A phenylalanine, flanked by a valine and an arginine, lies at the heart of a largely helical site on our target, the acetolactate synthase small subunit from the Terrabacteria group.

Target sequence, possibly a single domain: MEQILSIVVRNQPGVLMRVAGMFSRRGFNIDSLAVGTTQNPEFSRMTVTMEADEPTIIQVTKQLAKLVEVERVKVLPPKSSATRSMILVKVKAGNKRPELLQLAEVFRAHAVDVTGESLIFVATGDEGKLRAFVDVMRPYGVTEMVQTGLVALERGDTSLAVEKSRFEWPQMDDGHAAI

Starting minibinder, 63 residues: SYVREQAYKIFLKQLRKVLGGSKTEEQAKMMADALVRYLFLDNPEGVSDEELQKILKHLRKMQ

Here is the predicted structure of the unmutated complex.
Amino acid sequence: MEQILSIVVRNQPGVLMRVAGMFSRRGFNIDSLAVGTTQNPEFSRMTVTMEADEPTIIQVTKQLAKLVEVERVKVLPPKSSATRSMILVKVKAGNKRPELLQLAEVFRAHAVDVTGESLIFVATGDEGKLRAFVDVMRPYGVTEMVQTGLVALERGDTSLAVEKSRFEWPQMDDGHAAI
Amino acid sequence: SYVREQAYKIFLKQLRKVLGGSKTEEQAKMMADALVRYLFLDNPEGVSDEELQKILKHLRKMQ
């Protein structure tokens, strides 16, 4: 079962290695990894996808939470999460360039390189969209492709971001909250 | 679901027409399946006729 882990980590030297080391030591096969800054520059967000059953993903989550630099860990529900990655797909053009361009329009993909021999398309979306896009291109000959790691946020008003207290503390001048 | 089966049949029929003999039946079925998965991605329970016709418009232009 494909699992999506969202991990909030402190921006400190060596934190990525420590997180990746946990996965490596346990022999977990990571399908994708994305890391980037957040709106709070003290933290980064890691998004990890992997095949795991329920006992395994629970174990992984608990082990990540023990790392000092890890502030939050959550297994994101796939059906209620927004997910995205970007793919570049090189496809043999032959004499089928107009046909390929129409097929790409279906997926709102764009050509970013056009030669007499091939086209490179860029597409963004969730795993379902990108898999479907590659599948419709496959009969023409996909010669090369590269995909970013997946990024994800849980839909709705739930947030994994690190929060301060909900209550305003006396440290606030004139009763204003610093949020 | 019945709506997904109908969309599949519609896409496969159109793909057979525009691809002619240049693709195998199995390739056309794979493409039709992928288009259906894409069409229902954001709305698993159903889609508007406009979304369906939008895909068909592009498929017709593949000739």
């Amino acid at each position: 079962m494909e699992q999506i882990l969202s991990i909030v980590v402190r921006n400190q030297p060596g934190v990525l290695m420590r997180v990746a080391g946990m996965f490596s030591r346990r022999g977990f096969n990571i399908d994708s990894l994305a890391v980037g800054t957040t709106q709070n520059p003290e933290f980064s967000r890691m998004t990890v996808t992997m095949e795991a059953d329920e006992p395994t993903i629970i174990q992984v989550t608990k082990q990540l939470a023990k790392l000092v630099e890890v502030e939050r860990v959550k297994v994101l529900p796939p059906k209620s999460s927004a997910t995205r990655s970007m793919i570049l797909v090189k496809v043999k053009a032959g004499n089928k360039r107009p046909e390929l361009l129409q097929l790409a329009e279906v997926f709102r993909a764009h050509a970013v390189d056009v030669t007499g021999e091939s086209l490179i398309f860029v597409a963004t979306g969730d795993e379902g969209k990108l898999r479907a896009f590659v599948d419709v291109m496959r009969p023409y000959g996909v010669t090369e492709m590269v995909q970013t790691g997946l990024v994800a946020l849980e839909r709705g008003d739930t947030s994994l971001a690190v929060e301060k207290s909900r209550f305003e503390w006396p440290q606030m001048d004139d009763g204003h909250a610093a949020i | 679901s019945y709506v997904r089966e109908q969309a599949y049949k519609i896409f496969l029929k159109q793909l057979r027409k525009v691809l002619g003999g240049s693709k195998t039946e199995e390739q056309a079925k794979m493409m039709a399946d992928a288009l259906v998965r894409y069409l229902f991605l954001d709305n698993p329970e159903g889609v508007s006729d406009e979304e369906l016709q939008k895909i068909l418009k592009h498929l017709r232009k593949m000739q």

All structures and binding effects here are computed, and would take experiments to confirm.

That phenylalanine is the target's Phe107. It joins Leu103, Val106, Val136, Pro139 and Tyr140 in a hydrophobic surface bordered by charged residues. The binder covers it mainly with its second and third helices. Each design modifies the best design so far and is compared with it.

Against the target, M30E/H58V makes for a far worse predicted binder. Originally, binder Met30 rests against target Arg138 and Pro139, while binder His58 hydrogen-bonds to target Gln102 and touches Glu105 and Val106. Glutamate replaces a greasy side chain with a charge, and valine cannot make that hydrogen bond. The variant has no reliable placement, and either change could be responsible.

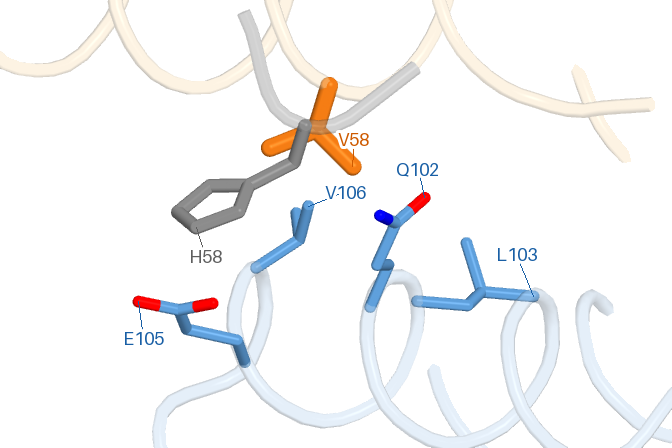
H58V beside target Gln102, Leu103, Glu105 and Val106, with the old side chain gray, the new one orange and target residues blue. Each close-up shows one of several predicted models, with close polar atoms joined by dashes; only those that persist from model to model count as bonds in the text.

Our calculations indicate that Y38W disfavors complex formation. Binder Tyr38 lies against target Val106, Phe107 and Lys129, and hydrogen-bonds to Arg108 and the Val106 backbone. Tryptophan keeps Phe107 and Lys129 and reaches Gly128 and Ala132, but loses Val106 and both hydrogen bonds. The larger ring seems to fit less well, despite new salt bridges elsewhere.

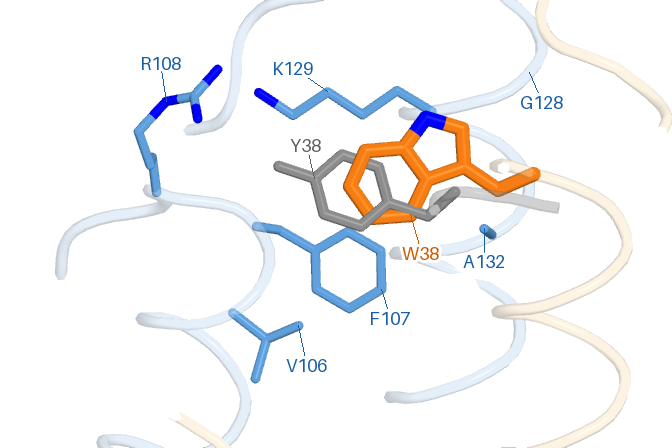
Y38W with target Val106, Phe107, Arg108, Gly128, Lys129 and Ala132.

If the binder takes on Q27L/R37M, its engagement with the target will likely be severely impaired. Binder Gln27 touches target Pro139, and binder Arg37 forms a salt bridge with target Asp135. Methionine cannot supply that charge pairing, a plausible cost, but no dependable complex emerges and the two changes cannot be separated.

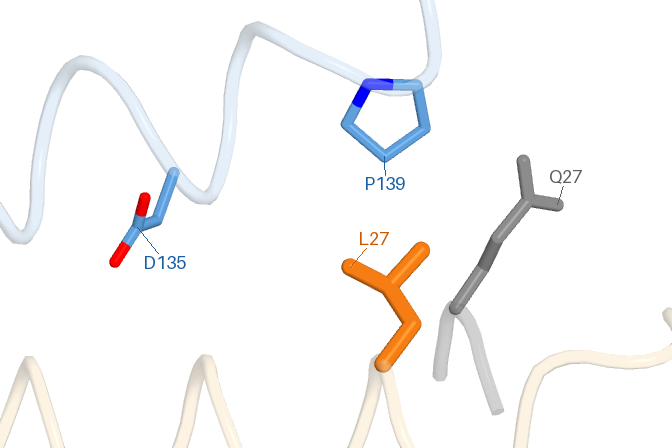
Q27L with target Asp135 and Pro139.

Summary for Y38L/K61R: a predicted setback. Binder Arg61 touches target Gln102 just as the lysine does. Leucine at 38 retains target Val106 and Phe107 but gives up Lys129 and the hydrogen bonds. Together with the tryptophan result, this suggests that tyrosine's shape suits the spot, although K61R may contribute.

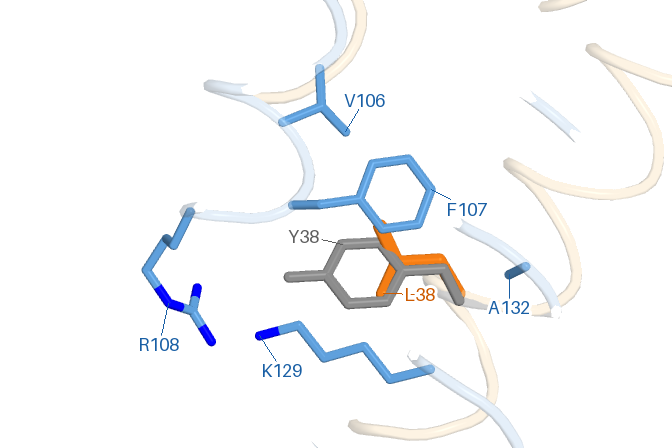
Y38L with target Val106, Phe107, Arg108, Lys129 and Ala132.

Swap in A28L/D42S and the binder ends up stronger in the prediction. Binder position 28 makes no lasting target contact as alanine or leucine. Binder Asp42 sits near target Asp126, so a neutral serine plausibly relieves repulsion, though its effect is not isolated. Nearby, binder Ala34 gains target Val136 as Leu35 loses it, and binder Arg37 gains target Ala132. We carry both changes forward.

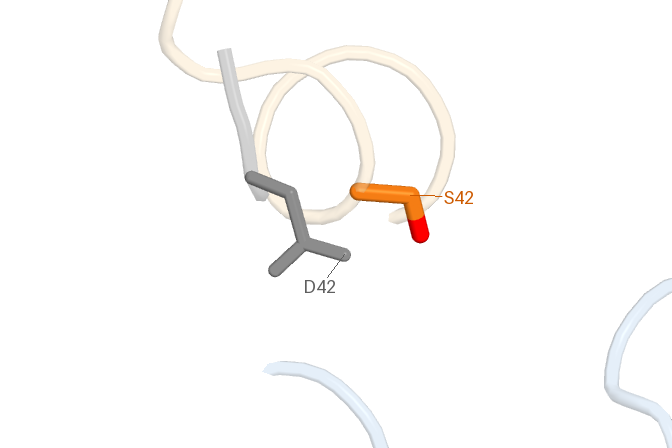
D42S, with no target residue near enough to draw.

Against the target, K23L makes for a worse binder in the model. Lys23, in a binder loop, lies against target Pro139 and Tyr140; leucine keeps only the proline. Binder Met31 also loses target Val136 and Tyr140. Lysine's long, flexible chain probably covers this edge better, a reminder that charged residues can pack too.

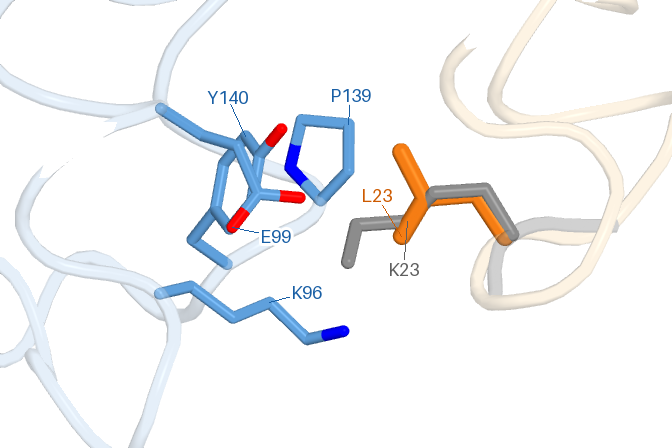
K23L with target Lys96, Glu99, Pro139 and Tyr140.

Our calculations indicate that M31I/M62Y strongly disfavors complex formation. Binder Met31 spans target Leu103, Val136, Pro139 and Tyr140, and binder Met62 meets target Glu99, Gln102 and Leu103. Methionine can bend around uneven surfaces in ways that branched isoleucine and rigid tyrosine cannot. That may be the trouble, but the model cannot settle on an arrangement to inspect.

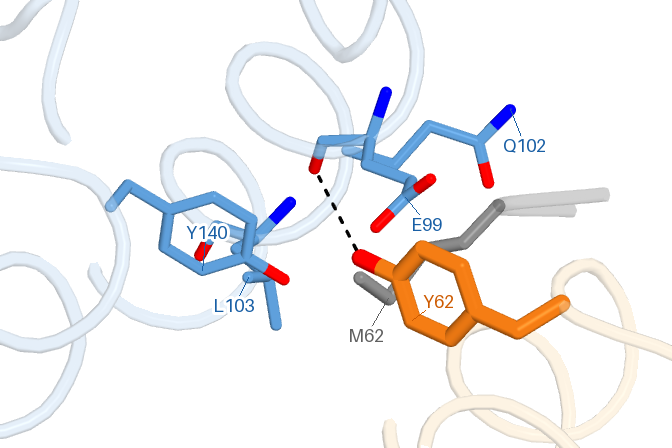
M62Y with target Glu99, Gln102, Leu103 and Tyr140.

With L35Y/R37E, engagement will likely be badly impaired. Binder Leu35 sits against target Phe107, where tyrosine may be too bulky. Glutamate at 37 would put a negative charge beside target Asp135, in place of a salt bridge. Both explanations are inferences, since the variant's position on the target is uncertain.

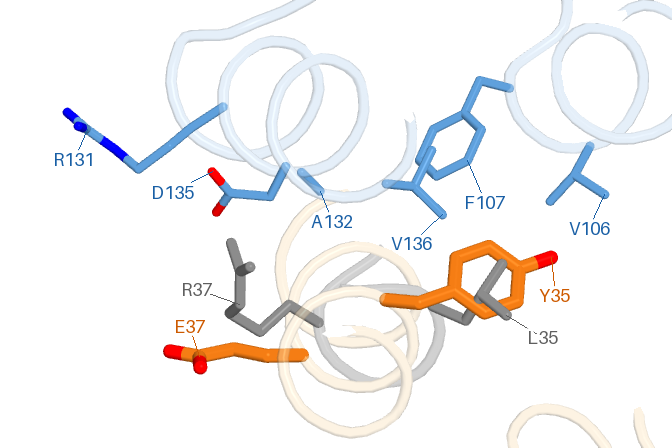
L35Y/R37E laid onto the earlier design's pose, with target Val106, Phe107, Arg131, Ala132, Asp135 and Val136.

Summary for L19I: a predicted improvement. Leu19, in the binder's first helix, only grazes target Glu99 and Tyr140, whereas isoleucine settles against Glu99. Binder Leu35 regains target Val136, while Ala34, Arg37 and Met62 give up some contact. The two side chains are equal in size, so the benefit probably comes from shape. Ile19 joins the best design so far.

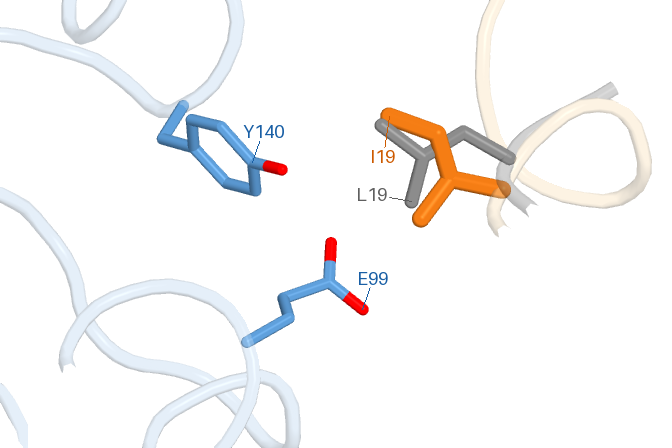
L19I with target Glu99 and Tyr140.

Swap in K23F/M31L and the expected result is a much weaker binder, with no trustworthy docking. Binder Lys23 and Met31 both cover target Pro139 and Tyr140, and Met31 also reaches Leu103. Both replacements are hydrophobic, so greasiness alone does not appear to be enough here.

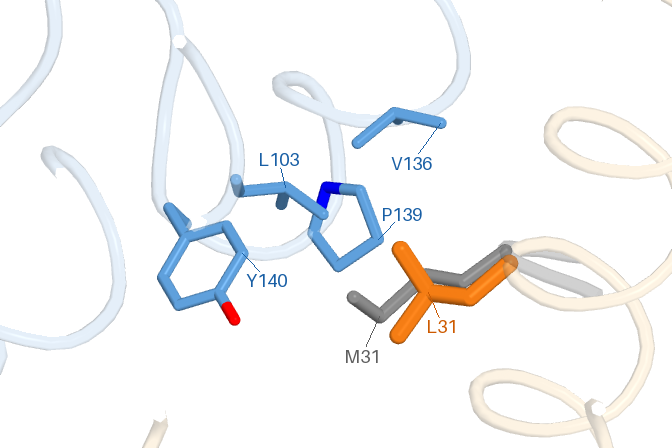
M31L with target Leu103, Val136, Pro139 and Tyr140.

Against the target, A34Y/R37A makes for a far poorer predicted binder. Binder Ala34 faces target Ala132 at close range, probably leaving little room for a ring, and alanine at 37 cannot pair with target Asp135. No clear binding mode remains to tell us which matters more.

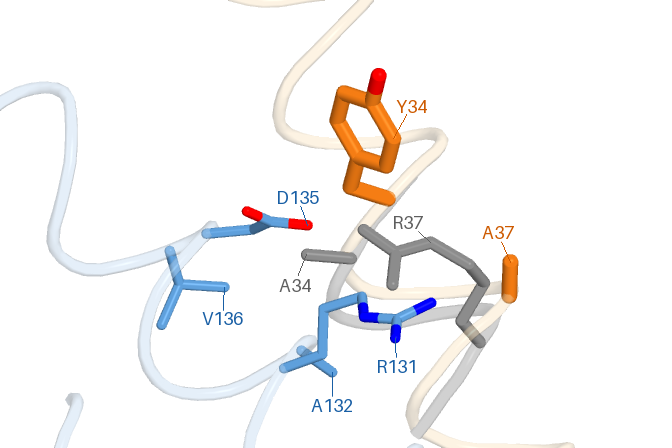
A34Y/R37A laid onto the earlier design's pose, with target Arg131, Ala132, Asp135 and Val136.

Our calculations indicate that E51D is roughly neutral toward complex formation. This change shortens an acid in the binder's third helix while keeping its charge, and neither version touches the target consistently. We do not keep it.

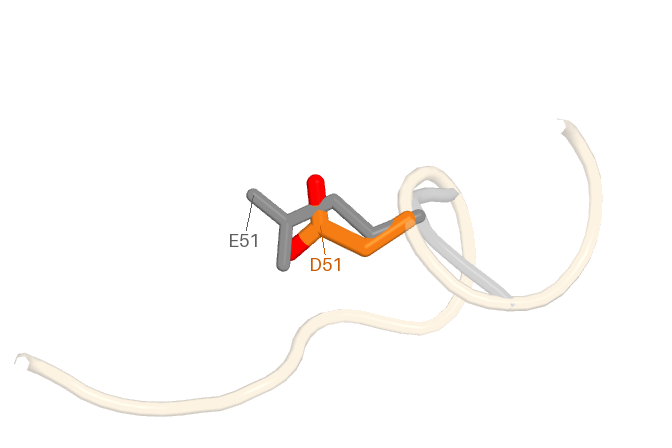
E51D, with no target residue within drawing range.

If the binder takes on K23A/K61I, its engagement will likely be greatly reduced. Alanine lacks the reach with which binder Lys23 covers target Pro139 and Tyr140, and isoleucine puts a shorter, nonpolar group where binder Lys61 meets target Gln102. The complex cannot be modelled with confidence, so neither change can be singled out.

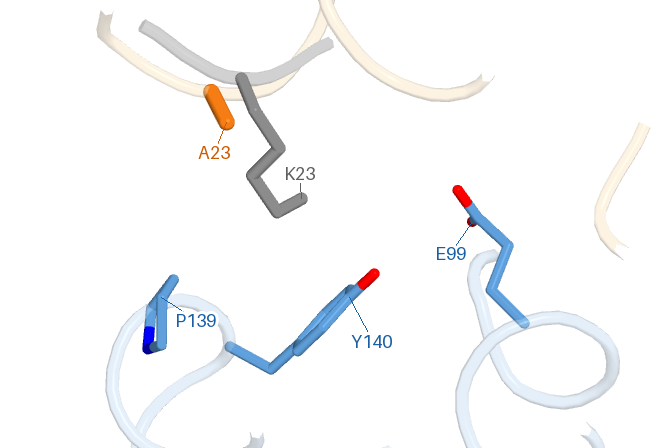
K23A with target Glu99, Pro139 and Tyr140.

Summary for E5K/E51D: a computed improvement. Neither binder position holds a steady target contact, before or after. Elsewhere, binder Ala34 gains target Val136, Met31 loses target Leu103, and Tyr38 loses its hydrogen bond to the target's Val106 backbone. These shifts do not explain the gain. Since E51D alone is about neutral, the charge reversal at 5, alone or in combination, is the likelier cause. We keep both.

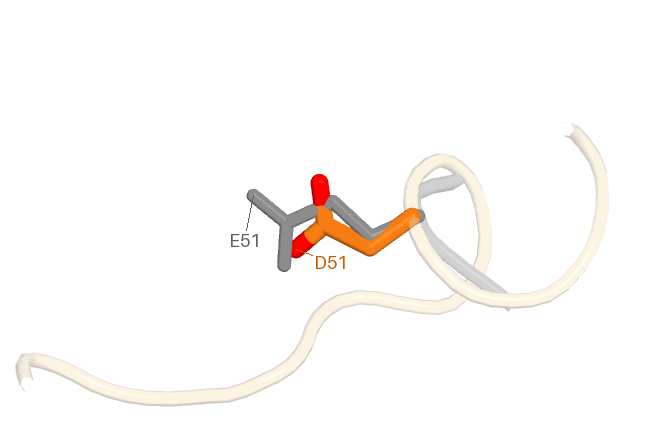
E51D, with no target residue close enough to show.

Swap in A34M/L35I and the binder ends up far weaker by prediction, without a well-defined complex. Binder Ala34 nestles among target Ala132, Asp135 and Val136, and binder Leu35 against target Val106, Phe107 and Val136. Methionine may crowd the first spot, or isoleucine's branching may disturb the second.

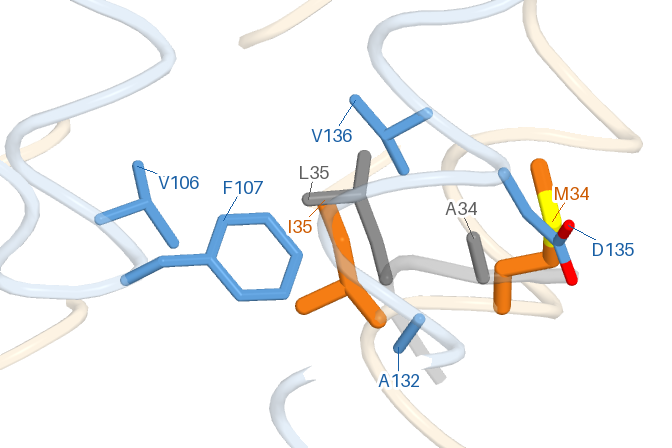
A34M/L35I with target Val106, Phe107, Ala132, Asp135 and Val136.

The best design overall carries E5K/L19I/A28L/D42S/E51D. It has a confidently modelled interface and is predicted to bind far better than the start.

Final sequence: SYVRKQAYKIFLKQLRKVIGGSKTEEQLKMMADALVRYLFLSNPEGVSDEDLQKILKHLRKMQ

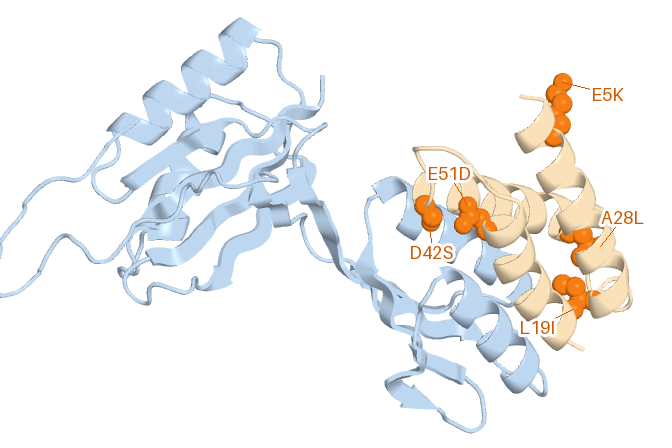
The final complex, target pale blue and binder pale orange, with side chains that differ from the start as orange spheres.

What does this target want? The predictions favor a closely fitted second helix in the binder: flexible Met30 and Met31 over target Pro139, small Ala34 against Ala132, Leu35 and Tyr38 around Phe107, and positive Arg37 opposite Asp135. From the third helix, binder Ile55 and His58 cover target Val106, His58 hydrogen-bonds to Gln102, and Met62 meets Leu103. At the edge, they favor binder Ile19 against target Glu99 and long Lys23 across Pro139 and Tyr140.

They argue against tryptophan at binder position 38 and leucine at 23. More tentatively, because the evidence comes from paired changes, they suggest avoiding bulk at 34, branching at 31, loss of the positive charge at 37, and an acid at 42 near target Asp126. The predicted gains all come from changes at or beyond the rim, with the central side chains left in place.